The target is a C-type lysozyme inhibitor domain-containing protein from Microvirgula.

Target sequence: MTLRPGLLYPALLAALLAAPAAKAAGVDRYRCDNGVRFTVRDMPLDLSGLTRVDLRYRDRHYLLTPVASEQGNRFENAQLVWQWQTDPPGSALFWRGADGEHRFAENCRQIG

Starting minibinder: SEKVDALIAEAERYAEETGAPGRAAPLIEELRRIRDSDERDDEEKLSRVAFKTFKFFASKAFFERVEAILR

Here is the predicted structure of the unmutated complex.
């Protein structure tokens, strides 16, 4: 054992900083046709078996609940919809307002 | 995990029943990689597998089958 306490601390701090920036476990990154980017992390299952997701866009977090719908796979809350389709594969983002849903990103695909 | 195995098997069966086994094959391979990975504990594997399948299958029927497995 040849490591000194001072050398260990700098290496540990660097590893911690690099790990969150380089490989955030359980976080998927997305990019859309208009340059919008966001991340999604699946949350632990609740007692009913629902897999909610934490979608982060512009440093805000949106907790979304899966919803089966005639339009396909959705994750949504009162403010935001993340809508998936399987053919062709891809997704879109919508803001929810009093007069309906407004798409602000499309062809969102996972990049990492 | 027994539930992870059951969910993957259910996704395979559902894909066959709905005429999508070829389209679902890459998903099933990814689910197996998650099951076999040492990077996550069983609870994290289960949430990840459920999330991937919810994303892929747009169906209330599939949602109800998953819910029954996870109880």
């Amino acid at each position: 054992m040849t490591l000194r306490p001072g050398l260990l601390y700098p290496a540990l701090l660097a590893a911690l900083l690099a790990a969150p920036a380089a490989k955030a476990a359980g976080v998927d990154r997305y990019r859309c046709d208009n340059g919008v980017r966001f991340t999604v992390r699946d949350m632990p299952l609740d007692l009913s078996g629902l897999t909610r997701v934490d979608l982060r866009y512009r440093d805000r977090h949106y907790l979304l609940t899966p919803v089966a719908s005639e339009q396909g796979n959705r994750f949504e809350n009162a403010q935001l919809v993340w809508q998936w389709q399987t053919d062709p594969p891809g997704s879109a983002l919508f803001w929810r307002g009093a007069d309906g849903e407004h798409r602000f990103a499309e062809n969102c695909r996972q990049i990492g | 995990s027994e539930k992870v195995d059951a969910l993957i098997a259910e996704a395979e069966r559902y894909a066959e029943e709905t005429g999508a086994p070829g389209r679902a094959a890459p998903l099933i391979e990814e689910l197996r990689r998650i099951r076999d990975s040492d990077e996550r504990d069983d609870e994290e594997k289960l949430s990840r597998v459920a999330f991937k399948t919810f994303k892929f299958f747009a169906s209330k029927a599939f949602f109800e089958r998953v819910e029954a497995i996870l109880r």

Nothing here rests on binding measurements; every structure and every effect is a computed prediction.

The first design combines R40T and S47Y, and the prediction is that they greatly weaken binding. In the starting design, binder Arg40 sits in a loop and only grazes target Gly26, while Ser47, on helix 3, hydrogen-bonds to target Asp42 and rests against Leu45. The variant has no reliable binding pose. Tyrosine may be too bulky for the serine's place, though the two changes cannot be separated. The starting design remains the incumbent, the best so far.

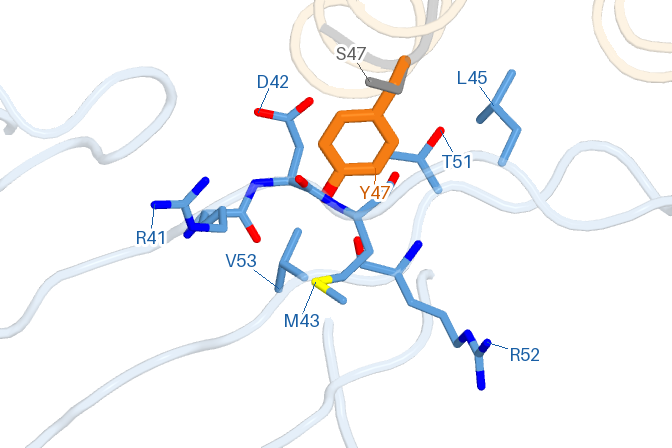
S47Y, overlaid on the earlier pose near target Asp42, Leu45 and Thr51, with the old side chain gray, the new one orange and target residues blue. Dashes in these pictures mark polar contacts in a single prediction; some don't hold up in repeat predictions, and the text doesn't count them.

With R71Q, affinity is estimated to be far lower than the incumbent's. Arg71, the binder's C-terminal residue, has no lasting contact with the target, yet the glutamine variant cannot be placed with confidence. The contacts do not explain this, and the arginine stays.

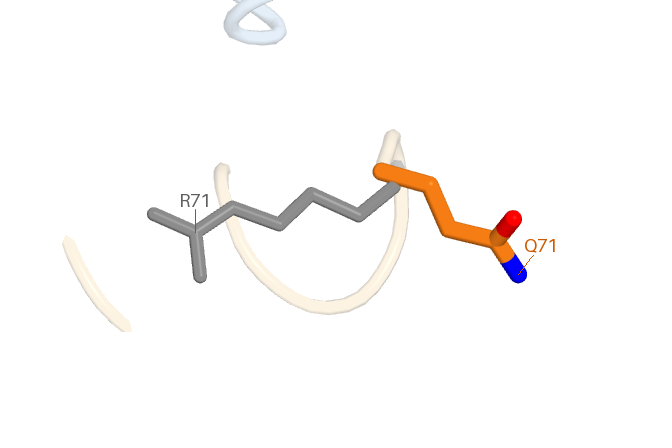
R71Q, overlaid on the earlier pose, with no target residue near enough to draw.

For L46N with F56S, the prediction is much poorer binding than the incumbent's. On binder helix 3, Leu46 packs against target Leu45, and Phe56 hydrogen-bonds through its backbone to target Asn73. Replacing both hydrophobic side chains with smaller polar ones leaves no dependable pose, perhaps by weakening the leucine contact or the binder's own packing. Neither is kept.

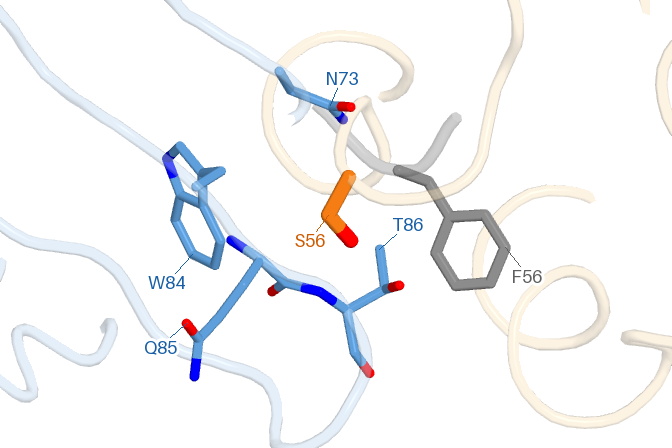
F56S, overlaid on the earlier pose beside target Asn73, Trp84 and Thr86.

F56Q and A58D are predicted to render the binder far less potent at binding the target. Glutamine takes away the ring of binder Phe56, and aspartate puts a charge where loop residue Ala58 lies against target Gly72 and Asn73. No convincing complex emerges, so both are dropped. Phe56 may have a structural role, but it has not been changed alone.

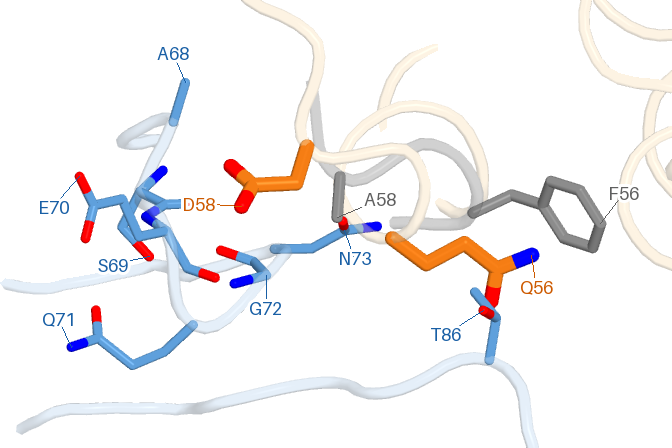
A58D and F56Q, overlaid on the earlier pose near target Gly72, Asn73 and Thr86.

L46M, F54Y and K55R together are expected to weaken binding greatly. On helix 3, binder Leu46 touches target Leu45, Phe54 packs against target Thr51, and Lys55 hydrogen-bonds to target Tyr30 while lying against Trp82 and Trp84. The substitutions are conservative, but the variant's pose is uncertain. An added hydroxyl or a broader guanidinium group might fit poorly here, although no single culprit can be named. The incumbent stands.

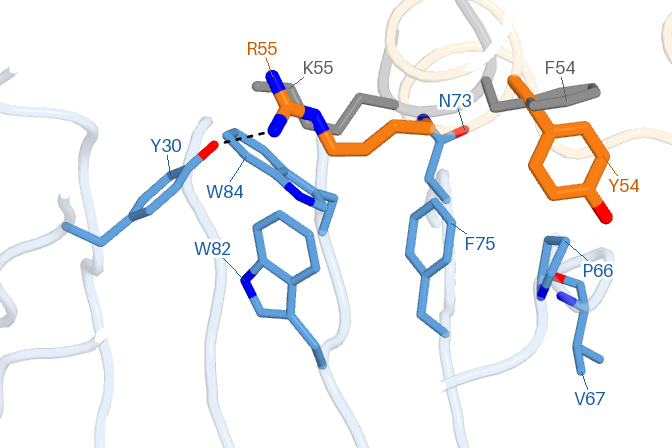
K55R and F54Y, with target Tyr30, Phe75, Trp82 and Trp84.

The affinity of the A58N, E67H, L70N design is estimated to be higher than the incumbent's. Where binder Ala58 merely packed, Asn58 keeps the contact with target Gly72 and hydrogen-bonds to Thr86 and the backbone of Asn73. On helix 4, Glu67 only brushed target Ser48, whereas His67 bonds to its backbone and packs against Leu50. Binder Asn70 retains the leucine's contacts with target Leu45 and Gly49 and adds a hydrogen bond to the Gly49 backbone.

The likely lesson is that these target loops offer backbone groups that neutral polar side chains can satisfy. All three substitutions pass into the new incumbent and share the credit.

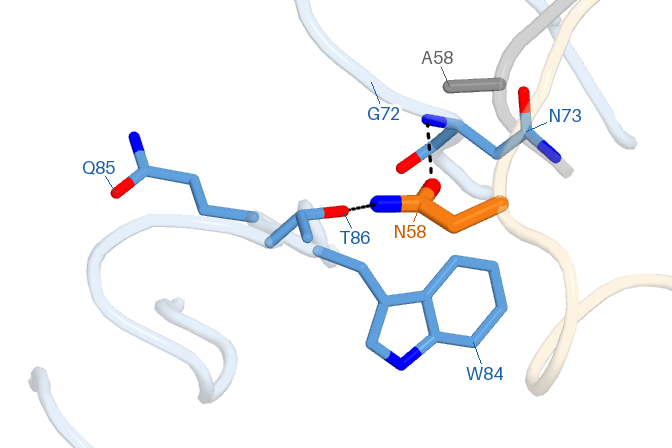
A58N, with target Gly72, Asn73 and Thr86.

According to the prediction, a design carrying F54L, N58Q and K60R binds about as well as the incumbent. Binder Leu54 keeps a backbone hydrogen bond to target Asn73 but gives up the phenylalanine's packing against Pro66, Asn73, Phe75 and Trp84. Gln58 trades the hydrogen bond to target Thr86 for broader packing that includes Trp84. On helix 4, Arg60 touches target Ala68 but, unlike the lysine, misses Ser69. Gains and losses may cancel, and the incumbent is retained.

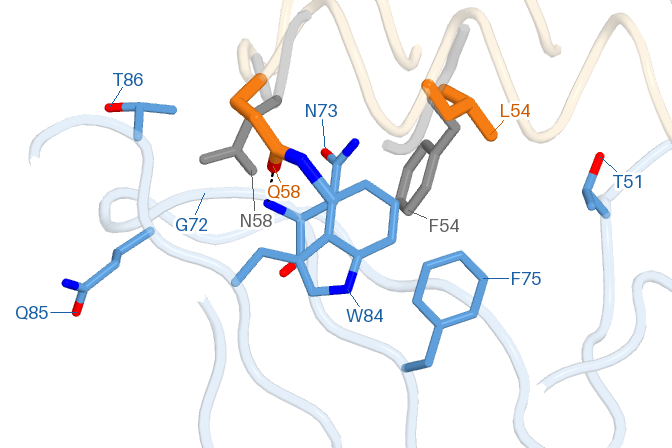
N58Q and F54L, with target Asn73, Phe75, Trp84 and Thr86.

N70I is modelled as making the binder much less potent at binding the target. Isoleucine still packs against target Leu45 and Gly49, but its side chain cannot hydrogen-bond to the Gly49 backbone. Binder Phe63 also loses touch with target Leu50, and a new salt bridge from binder Lys60 to target Glu70 does not compensate. This single substitution suggests that the asparagine's hydrogen bond matters, and Asn70 stays.

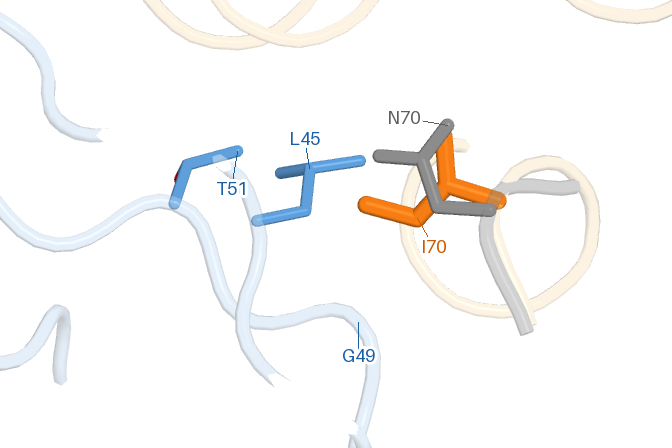
N70I, with target Leu45, Gly49 and Thr51.

The prediction for E43I with K55E is that binding weakens. Ile43, on binder helix 3, packs against target Pro44 just as the glutamate did. Glu55 still touches target Trp84 but lacks the lysine's hydrogen bond to Tyr30, and binder Phe54 loses its packing on target Asn73 and Phe75. Reversing the charge near target Asp28 is a plausible cause, though it is not isolated. Both substitutions are discarded.

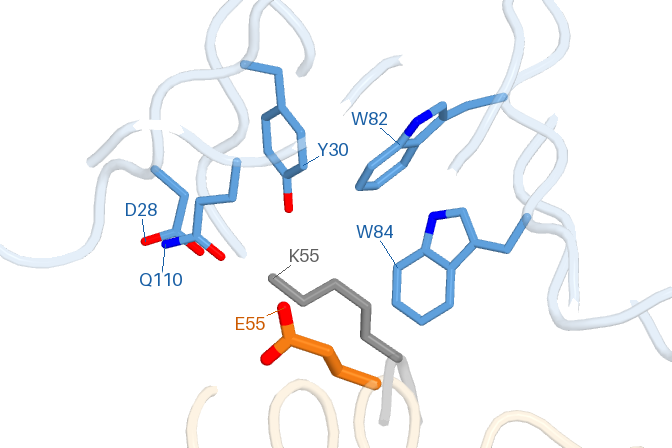
K55E, with target Asp28, Tyr30 and Trp84.

For E2S with A50S, estimated affinity is higher than the incumbent's. Binder position 2, on helix 1, has no persistent target contact with either residue. On helix 3, Ser50 only skims target Leu45 and Thr51, as the alanine did. The contacts offer no explanation for the gain, but this design becomes the incumbent.

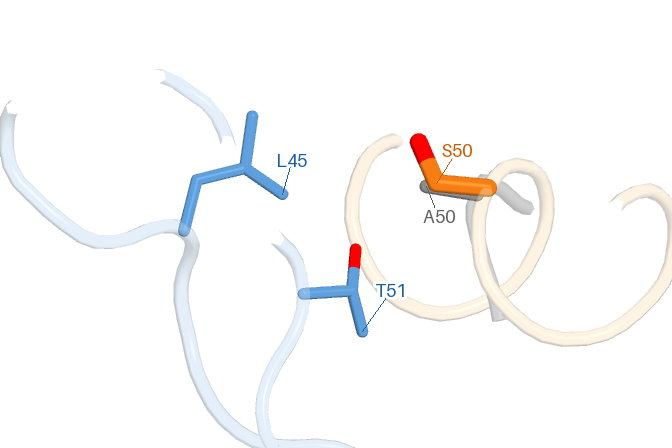
A50S, with target Leu45 and Thr51.

The F63L design is predicted to bind worse than the incumbent. From helix 4, binder Phe63 spans target Leu50, Pro66 and Ala68, whereas leucine reaches only Ala68. The shorter, branched side chain seems to cover this hydrophobic patch less well, so phenylalanine is retained.

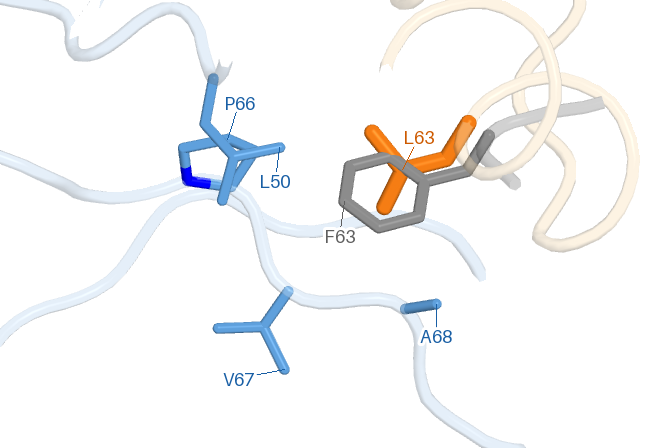
F63L, with target Leu50, Pro66, Val67 and Ala68.

E43Q and S47G render the binder more potent at binding the target, as computed. Binder residue 43 exchanges its packing on target Pro44 for a backbone-to-backbone hydrogen bond with Leu45. Gly47 gives up the serine's hydrogen bond to target Asp42 and makes only glancing contact. Elsewhere, binder Glu44 meets target Pro44, Ser50 settles against target Thr51, and Lys55 forms a salt bridge with target Asp28 as Arg48 loses its own.

Removing a side chain and a negative charge may let helix 3 sit more favorably against this acidic region. Both substitutions enter the incumbent, with their separate contributions unknown.

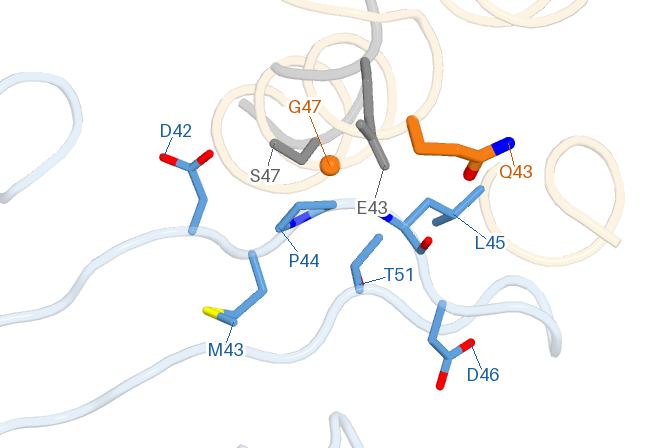
S47G and E43Q, with target Asp42, Pro44 and Leu45.

F54M is expected to strengthen binding. In the incumbent, binder Phe54 packs against target Thr51 and Trp84. Methionine keeps Thr51, exchanges Trp84 for Phe75, and makes a backbone hydrogen bond to target Asn73. Its flexible, unbranched side chain may follow this surface better than a rigid ring does. The Met54 design takes over as incumbent.

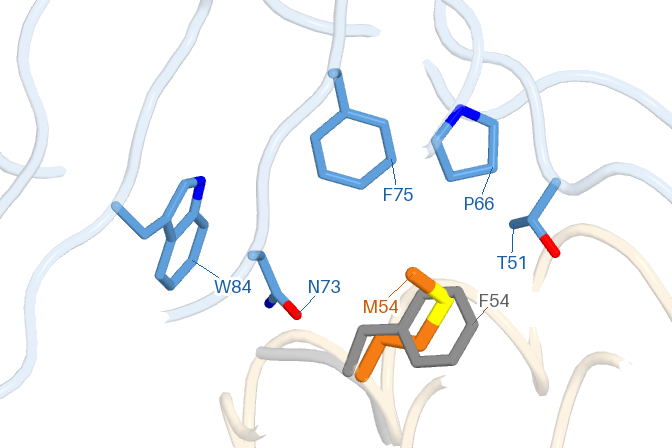
F54M, with target Thr51, Asn73, Phe75 and Trp84.

The G47W design's affinity is estimated to be far below the incumbent's. Binder Gly47 lies close to target Asp42, Met43, Leu45 and Thr51 while hardly touching them, and with tryptophan there no trustworthy pose is found. Together with the earlier tyrosine design, this suggests that the gap is too narrow for a large ring. Glycine stays.

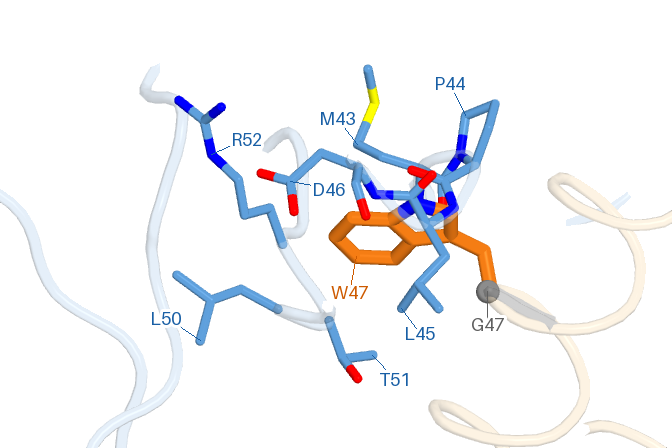
G47W, overlaid on the earlier pose near target Met43, Leu45 and Thr51.

With F63M and E64K, predicted binding is little different from the incumbent's. On binder helix 4, Met63 reproduces the phenylalanine's packing against target Pro66, Val67 and Ala68, while position 64 stays clear of the target with either charge. A long, adaptable side chain can apparently stand in for the ring. With no clear gain, neither substitution is adopted.

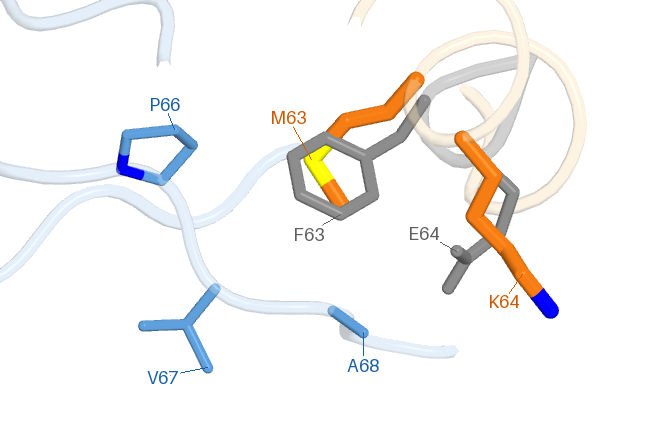
F63M and E64K, with target Pro66, Val67 and Ala68.

R48Q is predicted to leave the binder far less potent at binding the target. Binder Arg48, on helix 3, packs against target Asp42 and forms a salt bridge with it. Glutamine is shorter and neutral, and the variant has no well-defined pose. The charge pair probably anchors the helix, so arginine is kept.

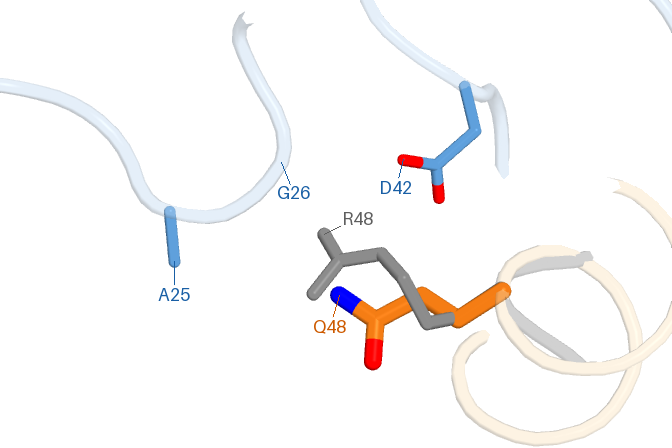
R48Q, overlaid on the earlier pose near target Ala25, Gly26 and Asp42.

The expectation for S50A with M54I is weaker binding. Binder Ala50 touches target Thr51 as the serine did. Ile54 keeps the contact with target Phe75 and the backbone bond to Asn73 but loses Thr51, and binder Gln43 loses a hydrogen bond to the backbone of target Leu45. Isoleucine's branching may suit the site less well, although the missing serine could also contribute. The incumbent is unchanged.

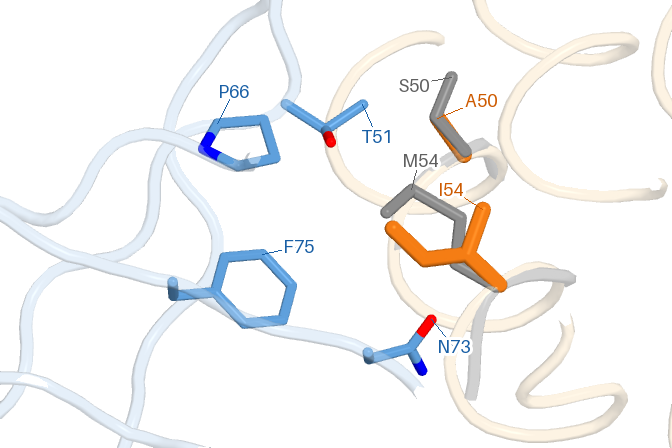
M54I and S50A, with target Thr51, Asn73 and Phe75.

For S50A, M54I and F63L combined, estimated affinity is far lower than the incumbent's. Binder Ala50 now scarcely reaches target Thr51, and Ile54 packs against Thr51, Phe75 and Trp84 but lacks the backbone bond to Asn73. Leu63 keeps the phenylalanine's partners and adds target Asn73, while binder Lys60 loses target Ser69 and Glu70. Adding F63L thus deepens the preceding design's deficit, perhaps because leucine fits less well even when it touches the same residues. None of these substitutions is kept.

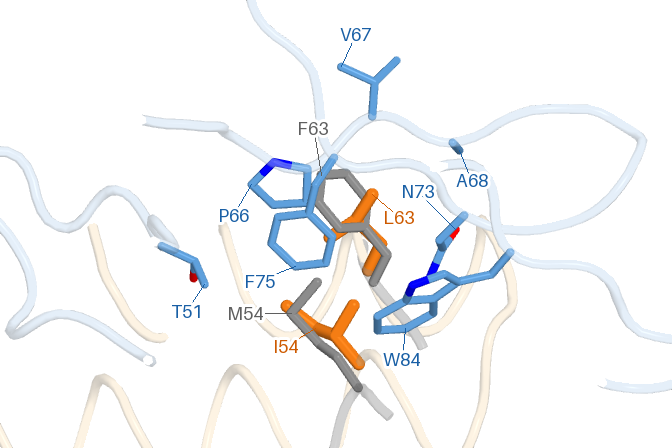
M54I and F63L, with target Thr51, Pro66, Ala68 and Phe75.

The best design overall is therefore the one produced by F54M. It carries E2S, E43Q, S47G, A50S, F54M, A58N, E67H and L70N, has a confidently modelled interface, and is predicted to bind far better than the starting design.

Its sequence is: SSKVDALIAEAERYAEETGAPGRAAPLIEELRRIRDSDERDDQEKLGRVSFKTMKFFNSKAFFERVHAINR

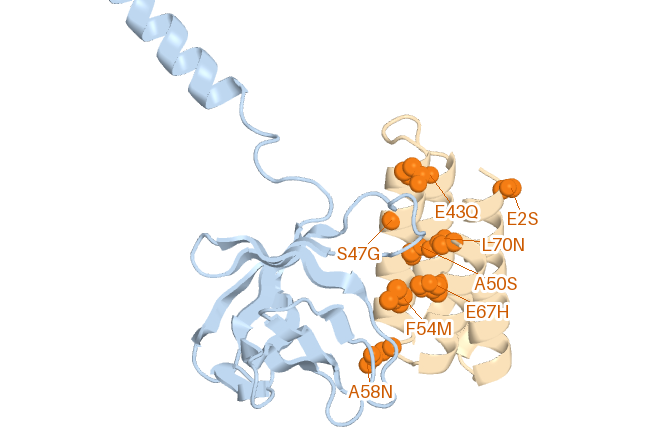
The final complex, with the target pale blue, the binder pale orange and side chains that differ from the start shown as orange spheres.

Against this target, the predictions favor a hydrophobic center on binder helix 3 with positive charges beside it. Phe51, never varied, packs against target Val40, Val53, Phe75 and Trp82, and methionine is preferred to phenylalanine at binder position 54, next to target Thr51 and Phe75. Binder Arg48 pairs with target Asp42, and Lys55 pairs with target Asp28 while lying against Trp84. Position 47 appears to need a very small residue, and the favored design has Leu46 against target Leu45 and Ser50 against target Thr51.

Around this center, the predictions favor neutral amides that meet the target's backbone: binder Gln43 at Leu45, Asn58 at Asn73 and Gln85, and asparagine at position 70 beside Gly49, with only the last supported by a single substitution. On helix 4, position 63 suits phenylalanine, or probably methionine, over target Pro66, Val67 and Ala68, while binder Lys60 pairs with target Glu70.

In the binder, the predictions argue against large rings at 47, loss of the charge at 48, leucine at 63, isoleucine at 70 and, for reasons unexplained, glutamine at 71. Isoleucine at 54, an acid at 55 and polar replacements for Phe56 are also disfavored, though only on the evidence of combined substitutions.